# A nanobody against a bacterial cytochrome c domain-containing protein

A helical tryptophan marked the binding site on this bacterial cytochrome c domain-containing protein, flanked by leucines, an isoleucine and polar loops. All structures and binding outcomes described here came from computation, and none was measured.

Target sequence: MATAWKVGSDIDAWCTRCKMSLGHTILAMVGGRPVRVRCNTCHGEHNYRGPAGADPRKGSWEPREVRERREAKPSVTSWEALLAGKDLSRARKYSAKETYAAEEVIQHPSFGIGLVQEVRGDKIQVAFKADVKTLVHGK

Starting nanobody: QVQLAESGGGLVQPGGSLRLSCSASGGFSSIFLMGWYRQAPGKQRELVASIGRLGGGVTNYADSVKGRFTISRDNVEKRVYLEMNNLKPEDTAVYYCNALEYFGIYWGQGTQVTVSS

In silico complex, binder last:
Amino acid sequence: MATAWKVGSDIDAWCTRCKMSLGHTILAMVGGRPVRVRCNTCHGEHNYRGPAGADPRKGSWEPREVRERREAKPSVTSWEALLAGKDLSRARKYSAKETYAAEEVIQHPSFGIGLVQEVRGDKIQVAFKADVKTLVHGK
Amino acid sequence: QVQLAESGGGLVQPGGSLRLSCSASGGFSSIFLMGWYRQAPGKQRELVASIGRLGGGVTNYADSVKGRFTISRDNVEKRVYLEMNNLKPEDTAVYYCNALEYFGIYWGQGTQVTVSS
């Protein structure tokens, strides 16, 4: 069940310009559903498209009343959940010259905010919103 | 780009209550997590509570405040709140509003909370 969505509200949506699920502002609604949104990161306007992992139903057209109770499984992305309890006050900008430890938060110029999940020698596994990246460290 | 402003701090007796408010301008809808941190004199800033955005309002609390503090988020008013109940002298600190965006982490200027008789 969508909760209190209206024009101007925040919504998770797929941004085709940023190629990831990001926060958007609803610009237009039809029949209680968002149809146009603006990406809050790149400011591009585009049609609403659900976050990655939305349930695709091929060729099935159900009346809204029949399926209104099932409600989507709207859940916090694993990235948001990973960062929710982490100490953001110590986040550092990524540099290959720096040495990192698991549980550190980093700011990457291309991939955004990420959480170091694992250290494997001169490599680190970092969870970003879009995916997990392997980066070098300690050079 | 995102600007955060706290209000609601003050002096309160032990056992008392306060409600902190944080307003966001310049990008509220791009914020994935909002939260409250605090810093007592001579200590490092620590997470107090955080809350996710629309569709995934995951909350997190420091163990020292569980059951006493409640974080909430109002996406229409573009605010986050911290209801603080049963306040103790060890809750005395500057409280900072915090926001996590995809590429940036933002902080407010802080509001003083003092719990003393």

Residues were numbered sequentially along each chain, without an antibody numbering scheme. Every replacement was made in the binder, and each variant was compared with the incumbent, the leading design at that point.

## The binding loops around the target's Trp79

The first variant combined phenylalanine 32 to tyrosine, arginine 53 to lysine and leucine 100 to histidine. Phe32 had touched the target's Leu22, Trp79, Glu80 and Lys129, Arg53 had formed a salt bridge with Asp12, and Leu100 had rested against Trp79, Leu83 and Ile113. The variant was predicted to bind far more weakly and could not be placed reliably. A polar histidine may have suited that hydrophobic patch poorly, but the replacements could not be judged separately.

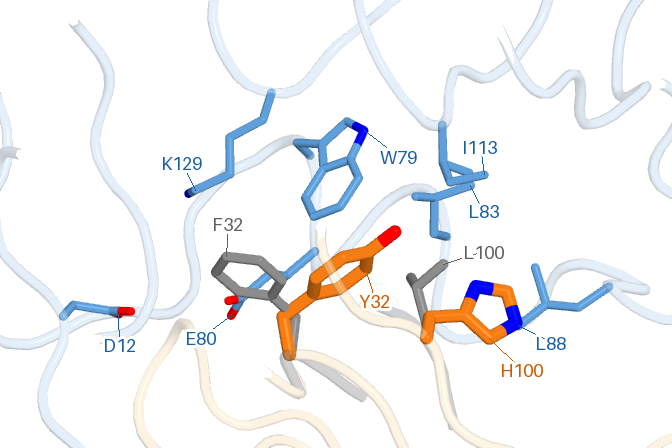
Phenylalanine 32 to tyrosine and leucine 100 to histidine, overlaid on the earlier pose near Trp79, Leu83 and Ile113, with old side chains gray, new ones orange and target residues blue. Only one of the repeated predictions is pictured each time, with dashes for its possible hydrogen bonds; the text goes by what most predictions agree on, which may be fewer bonds.

Serine 30 to arginine, leucine 54 to tyrosine and isoleucine 105 to phenylalanine came together. Ser30 had touched the target's Asn40, Leu54 had grazed Asp12, and Ile105 had lain against Leu88 and Ile113. Predicted affinity decreased. Neither Arg30 nor Tyr54 found a lasting partner, and Phe105 exchanged Leu88 for Ala91. The binder's Leu100 also lost Trp79, suggesting that added bulk had disturbed the fit.

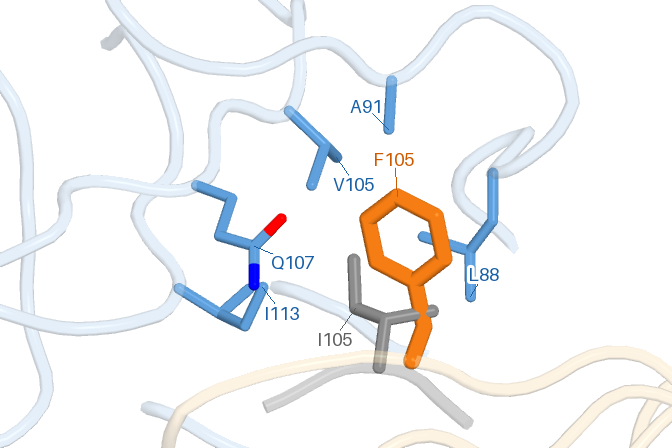
Isoleucine 105 to phenylalanine, beside the target's Leu88, Ala91 and Ile113.

Glutamate 101 to tyrosine altered a residue that only brushed the target's Asn40, Trp79 and Ile113. Predicted affinity held level. The ring made similarly faint contact with Trp79 and Ile113, apparently finding little to bury itself against.

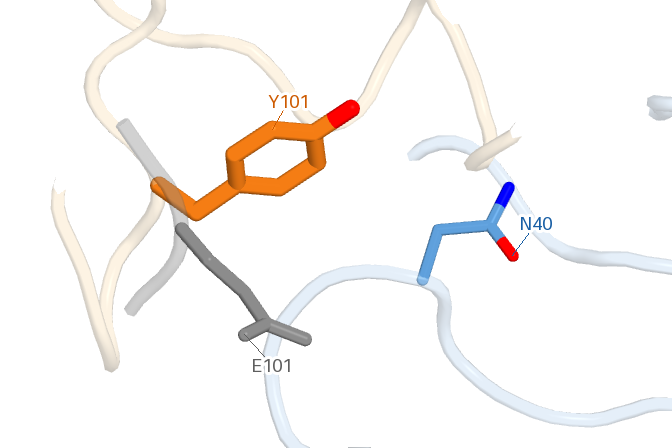
Glutamate 101 to tyrosine, with the target's Asn40.

Phenylalanine 32 to tyrosine was then tried alone, at the ring touching the target's Leu22, Trp79, Glu80 and Lys129. This variant was predicted to bind more tightly and became the incumbent. Tyr32 kept all but the Glu80 contact and hydrogen-bonded to the backbone of Gly23, so its hydroxyl probably added a polar anchor while preserving the aromatic fit. By inference, the first variant's loss involved Lys53, His100 or both.

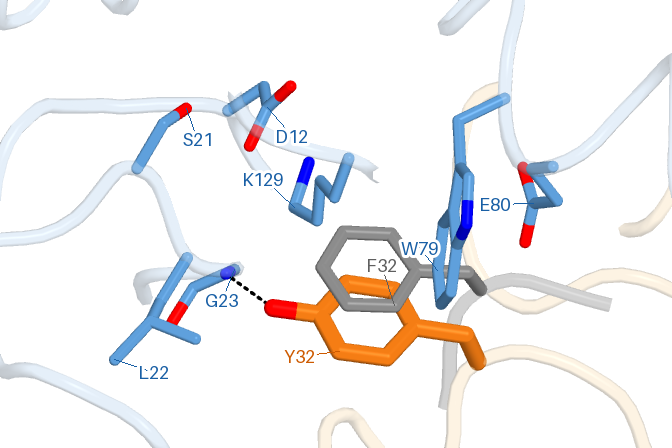
Phenylalanine 32 to tyrosine, among the target's Leu22, Gly23, Trp79 and Lys129.

## CDR3 and the neighboring CDR2 edge

Isoleucine 105 to leucine rearranged the side chain lying against the target's Leu88 and Ile113. The result was a predicted loss. Leucine reached the same partners, which suggested that the position of the branch mattered as well as hydrophobicity.

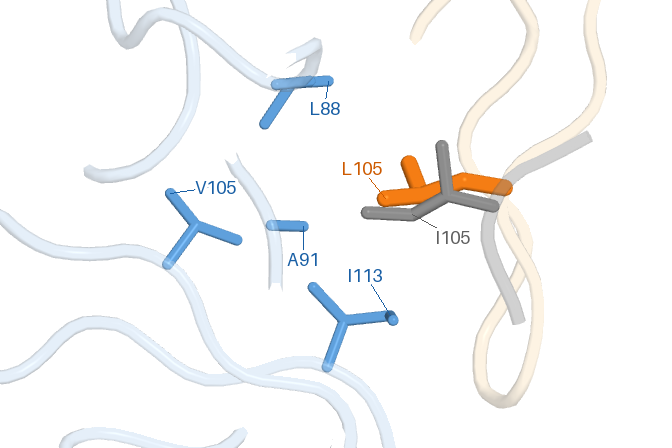
Isoleucine 105 to leucine, beside the target's Leu88 and Ile113.

Asparagine 98 to alanine trimmed a residue in marginal contact with the target's Leu88. Binding was predicted to stay much the same. Alanine had no persistent partner, so the amide had probably contributed little.

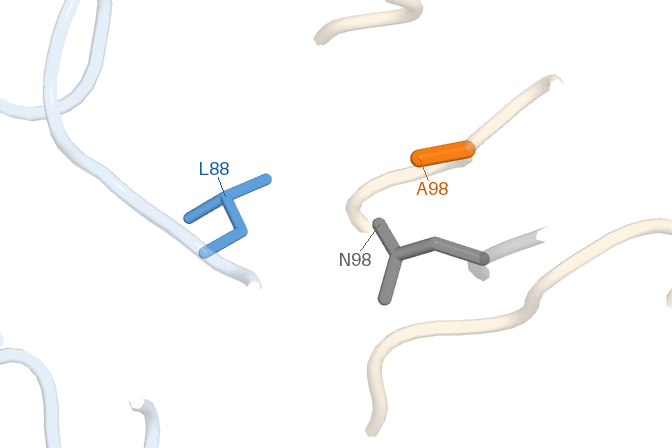
Asparagine 98 to alanine, near the target's Leu88.

Glycine 55 to glutamine added a side chain where CDR2 had no regular contact. There was no clear predicted change. Glutamine merely skimmed the target's Ala81, presumably remaining mostly in solvent.

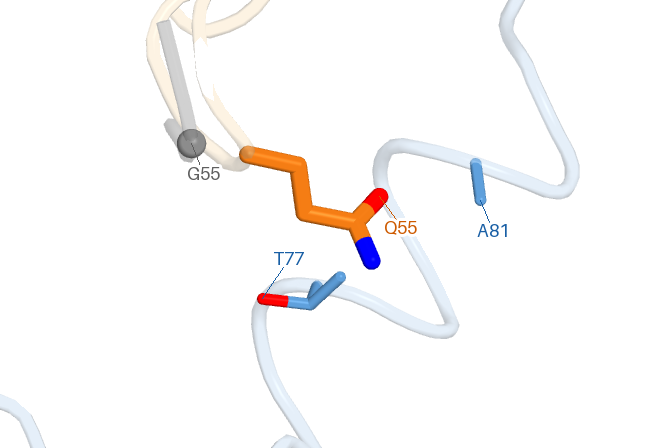
Glycine 55 to glutamine near the target's Thr77 and Ala81, with the old binder overlaid on the new pose.

Tyrosine 102 to arginine replaced a ring touching the target's Met20, Leu22, Gly112 and Lys129, at a position whose backbone hydrogen-bonded to that of Ile113. Predicted affinity was essentially unchanged. Arginine retained only the Lys129 contact and the backbone bond, suggesting that the main chain mattered more than the ring.

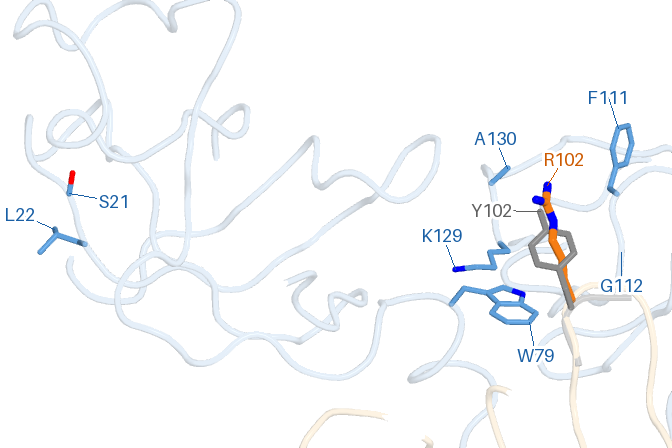
Tyrosine 102 to arginine, near the target's Leu22, Gly112 and Lys129.

Tyrosine 102 to leucine removed the same ring from the target's Met20, Leu22, Gly112 and Lys129. This variant was expected to bind about as well as the incumbent. Leucine also kept Lys129 and the Ile113 backbone bond, supporting that reading. In both variants the binder's Phe103 gained contact with the target's Phe111, perhaps compensating. Tyr102 stayed.

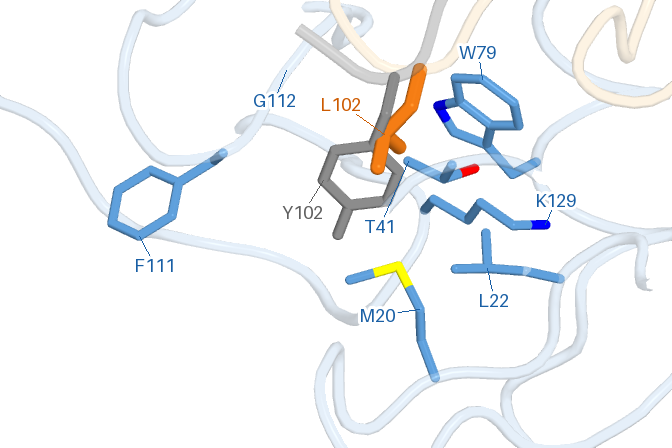
Tyrosine 102 to leucine, near the target's Met20, Leu22 and Lys129.

## The target's helix and Asp12

Valine 58 to isoleucine lengthened a CDR2 residue that had no stable hold on the target. Predicted affinity increased, and Ile58 joined Tyr32 in the incumbent. It now met the target's Glu80 and Ala81, the extra carbon probably closing a gap to the helix.

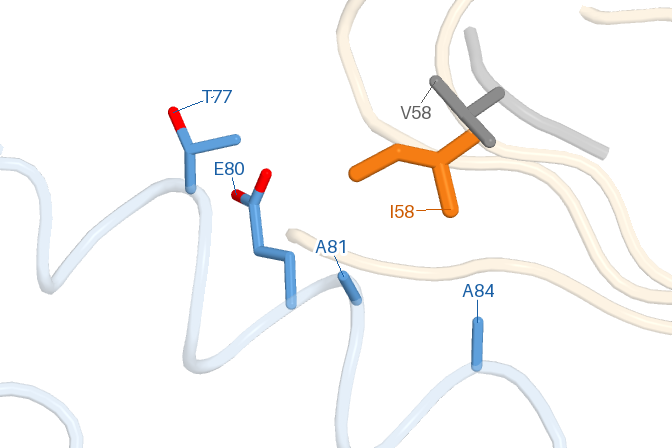
Valine 58 to isoleucine beside the target's Glu80 and Ala81, with the old binder overlaid on the new pose.

Glutamate 101 to threonine shortened the residue that grazed the target's Trp79 and Ile113. The variant was expected to be a weaker binder. Threonine grazed the same residues, leaving the loss unexplained by the contacts.

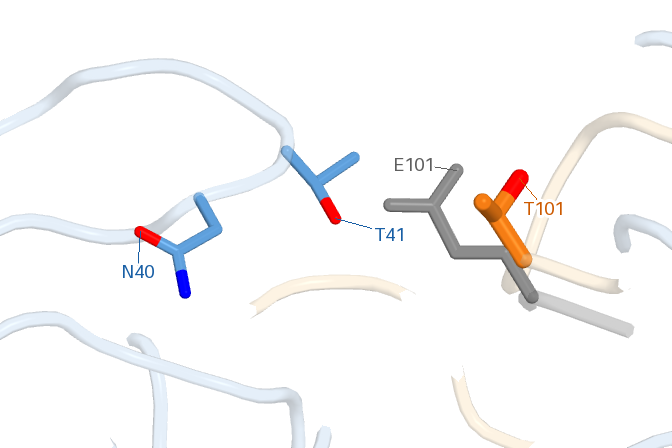
Glutamate 101 to threonine, with the target's Asn40 and Thr41.

Arginine 53 to alanine removed the salt-bridge partner of the target's Asp12. A predicted loss followed. Alanine made no sustained contact, and the binder's Ile58 lost Glu80, so the charge pair may also have steadied CDR2 against the helix.

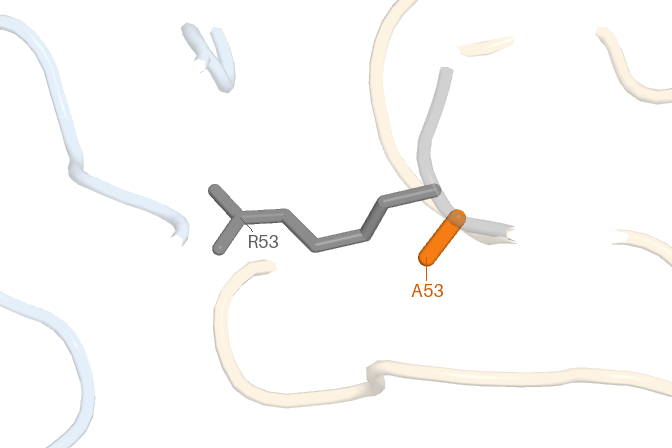
Arginine 53 to alanine, with the old binder overlaid on the new pose and no target residue near enough to draw.

## CDR3 along the target's Leu88, Gln107 and Ile113

Isoleucine 105 to leucine was repeated in the incumbent carrying Ile58, where Ile105 still touched the target's Leu88 and Ile113. It was predicted to bind more weakly. Both contacts again survived, pointing to a subtle preference of shape.

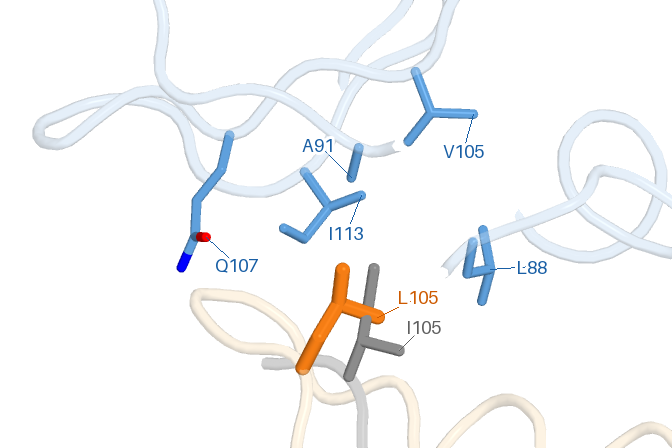
Isoleucine 105 to leucine, near the target's Leu88, Gln107 and Ile113.

Isoleucine 105 to asparagine put an amide in place of the hydrocarbon touching the target's Leu88 and Ile113. Predicted affinity decreased sharply. Asparagine hydrogen-bonded to the Leu88 backbone but gave up both nonpolar contacts, and the bond probably could not repay the lost hydrophobic burial.

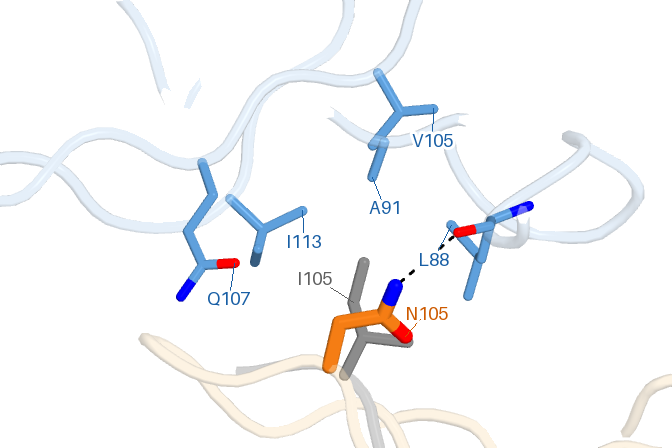
Isoleucine 105 to asparagine, beside the target's Leu88 and Ile113.

Glutamate 101 to threonine, phenylalanine 103 to tyrosine and glycine 104 to asparagine were combined. Glu101 had brushed the target's Trp79 and Ile113, Phe103 had touched Ser110 and Gly112, and Gly104 had skimmed Gln107 and Ile113. The combination gave a predicted gain and became the incumbent. Tyr103 kept its contacts, added Thr41, hydrogen-bonded to the Ser110 backbone and used its own backbone to bond with Gln107. Asn104 also bonded to Gln107, while Thr101 remained peripheral. Since Thr101 alone had been unfavorable, this polar network was the likelier cause, although neither Tyr103 nor Asn104 was tested separately.

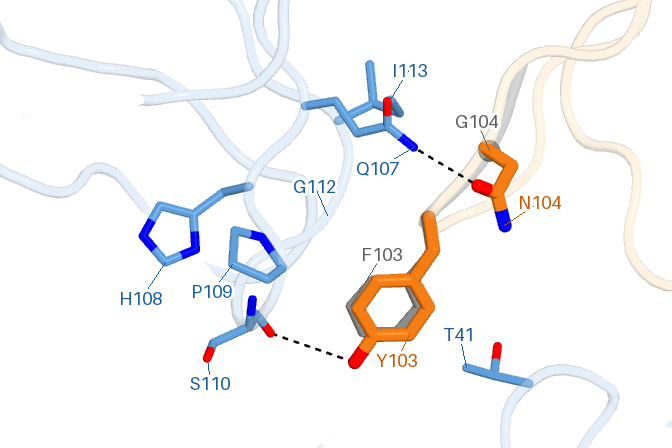
Phenylalanine 103 to tyrosine and glycine 104 to asparagine, near the target's Thr41, Gln107 and Ser110.

## The helix end at the target's Ala84

Serine 50 to alanine removed a hydroxyl bonded to the backbone of the target's Ala84. Predicted affinity scarcely moved. Alanine nestled against Ala84 instead, apparently an even trade, and Ser50 was retained.

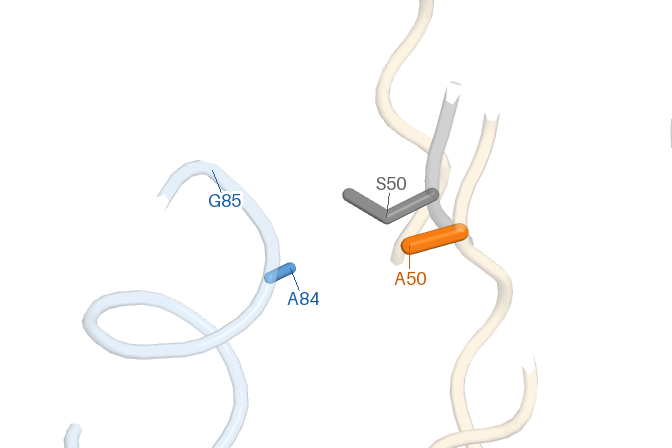
Serine 50 to alanine, beside the target's Ala84 and Gly85.

## The interface as a whole

The best design carried Tyr32, Ile58, Thr101, Tyr103 and Asn104. It was predicted to bind far more tightly than the starting nanobody, with a confidently modelled interface.

Final nanobody: QVQLAESGGGLVQPGGSLRLSCSASGGFSSIYLMGWYRQAPGKQRELVASIGRLGGGITNYADSVKGRFTISRDNVEKRVYLEMNNLKPEDTAVYYCNALTYYNIYWGQGTQVTVSS

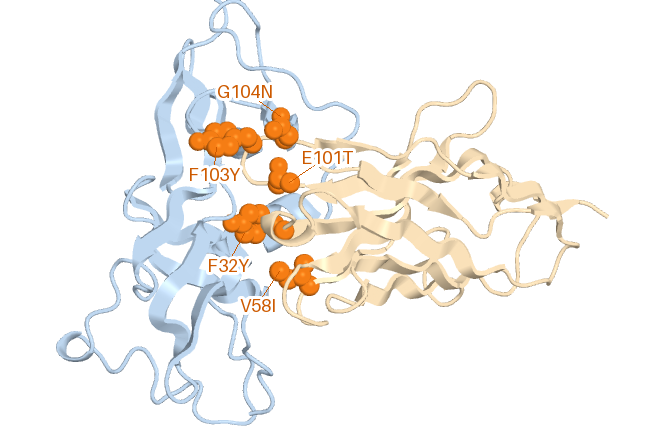
The final complex, with the target pale blue, the binder pale orange and the replaced side chains as orange spheres.

The predictions favored a hydrophobic center with well-placed polar partners around it. In the binder, Leu100 covered the target's Trp79, Leu83, Leu88 and Ile113, and position 105 preferred isoleucine against the last two. Tyrosine at 32 reached the Gly23 backbone, arginine at 53 paired with Asp12, and isoleucine at 58 met the helix. Tyr103 and Asn104, favored as part of a combination, engaged Gln107 and Ser110. The unvaried framework residues Tyr37, Gln44 and Trp107 held the target's loop from Lys86 to Arg90.

Binder positions 50, 55, 98 and 102 tolerated the replacements tried, with 102 always keeping its backbone bond. The predictions argued against alanine at 53, threonine at 101 on its own, leucine at 105 and, most strongly among single replacements, the polar asparagine at 105.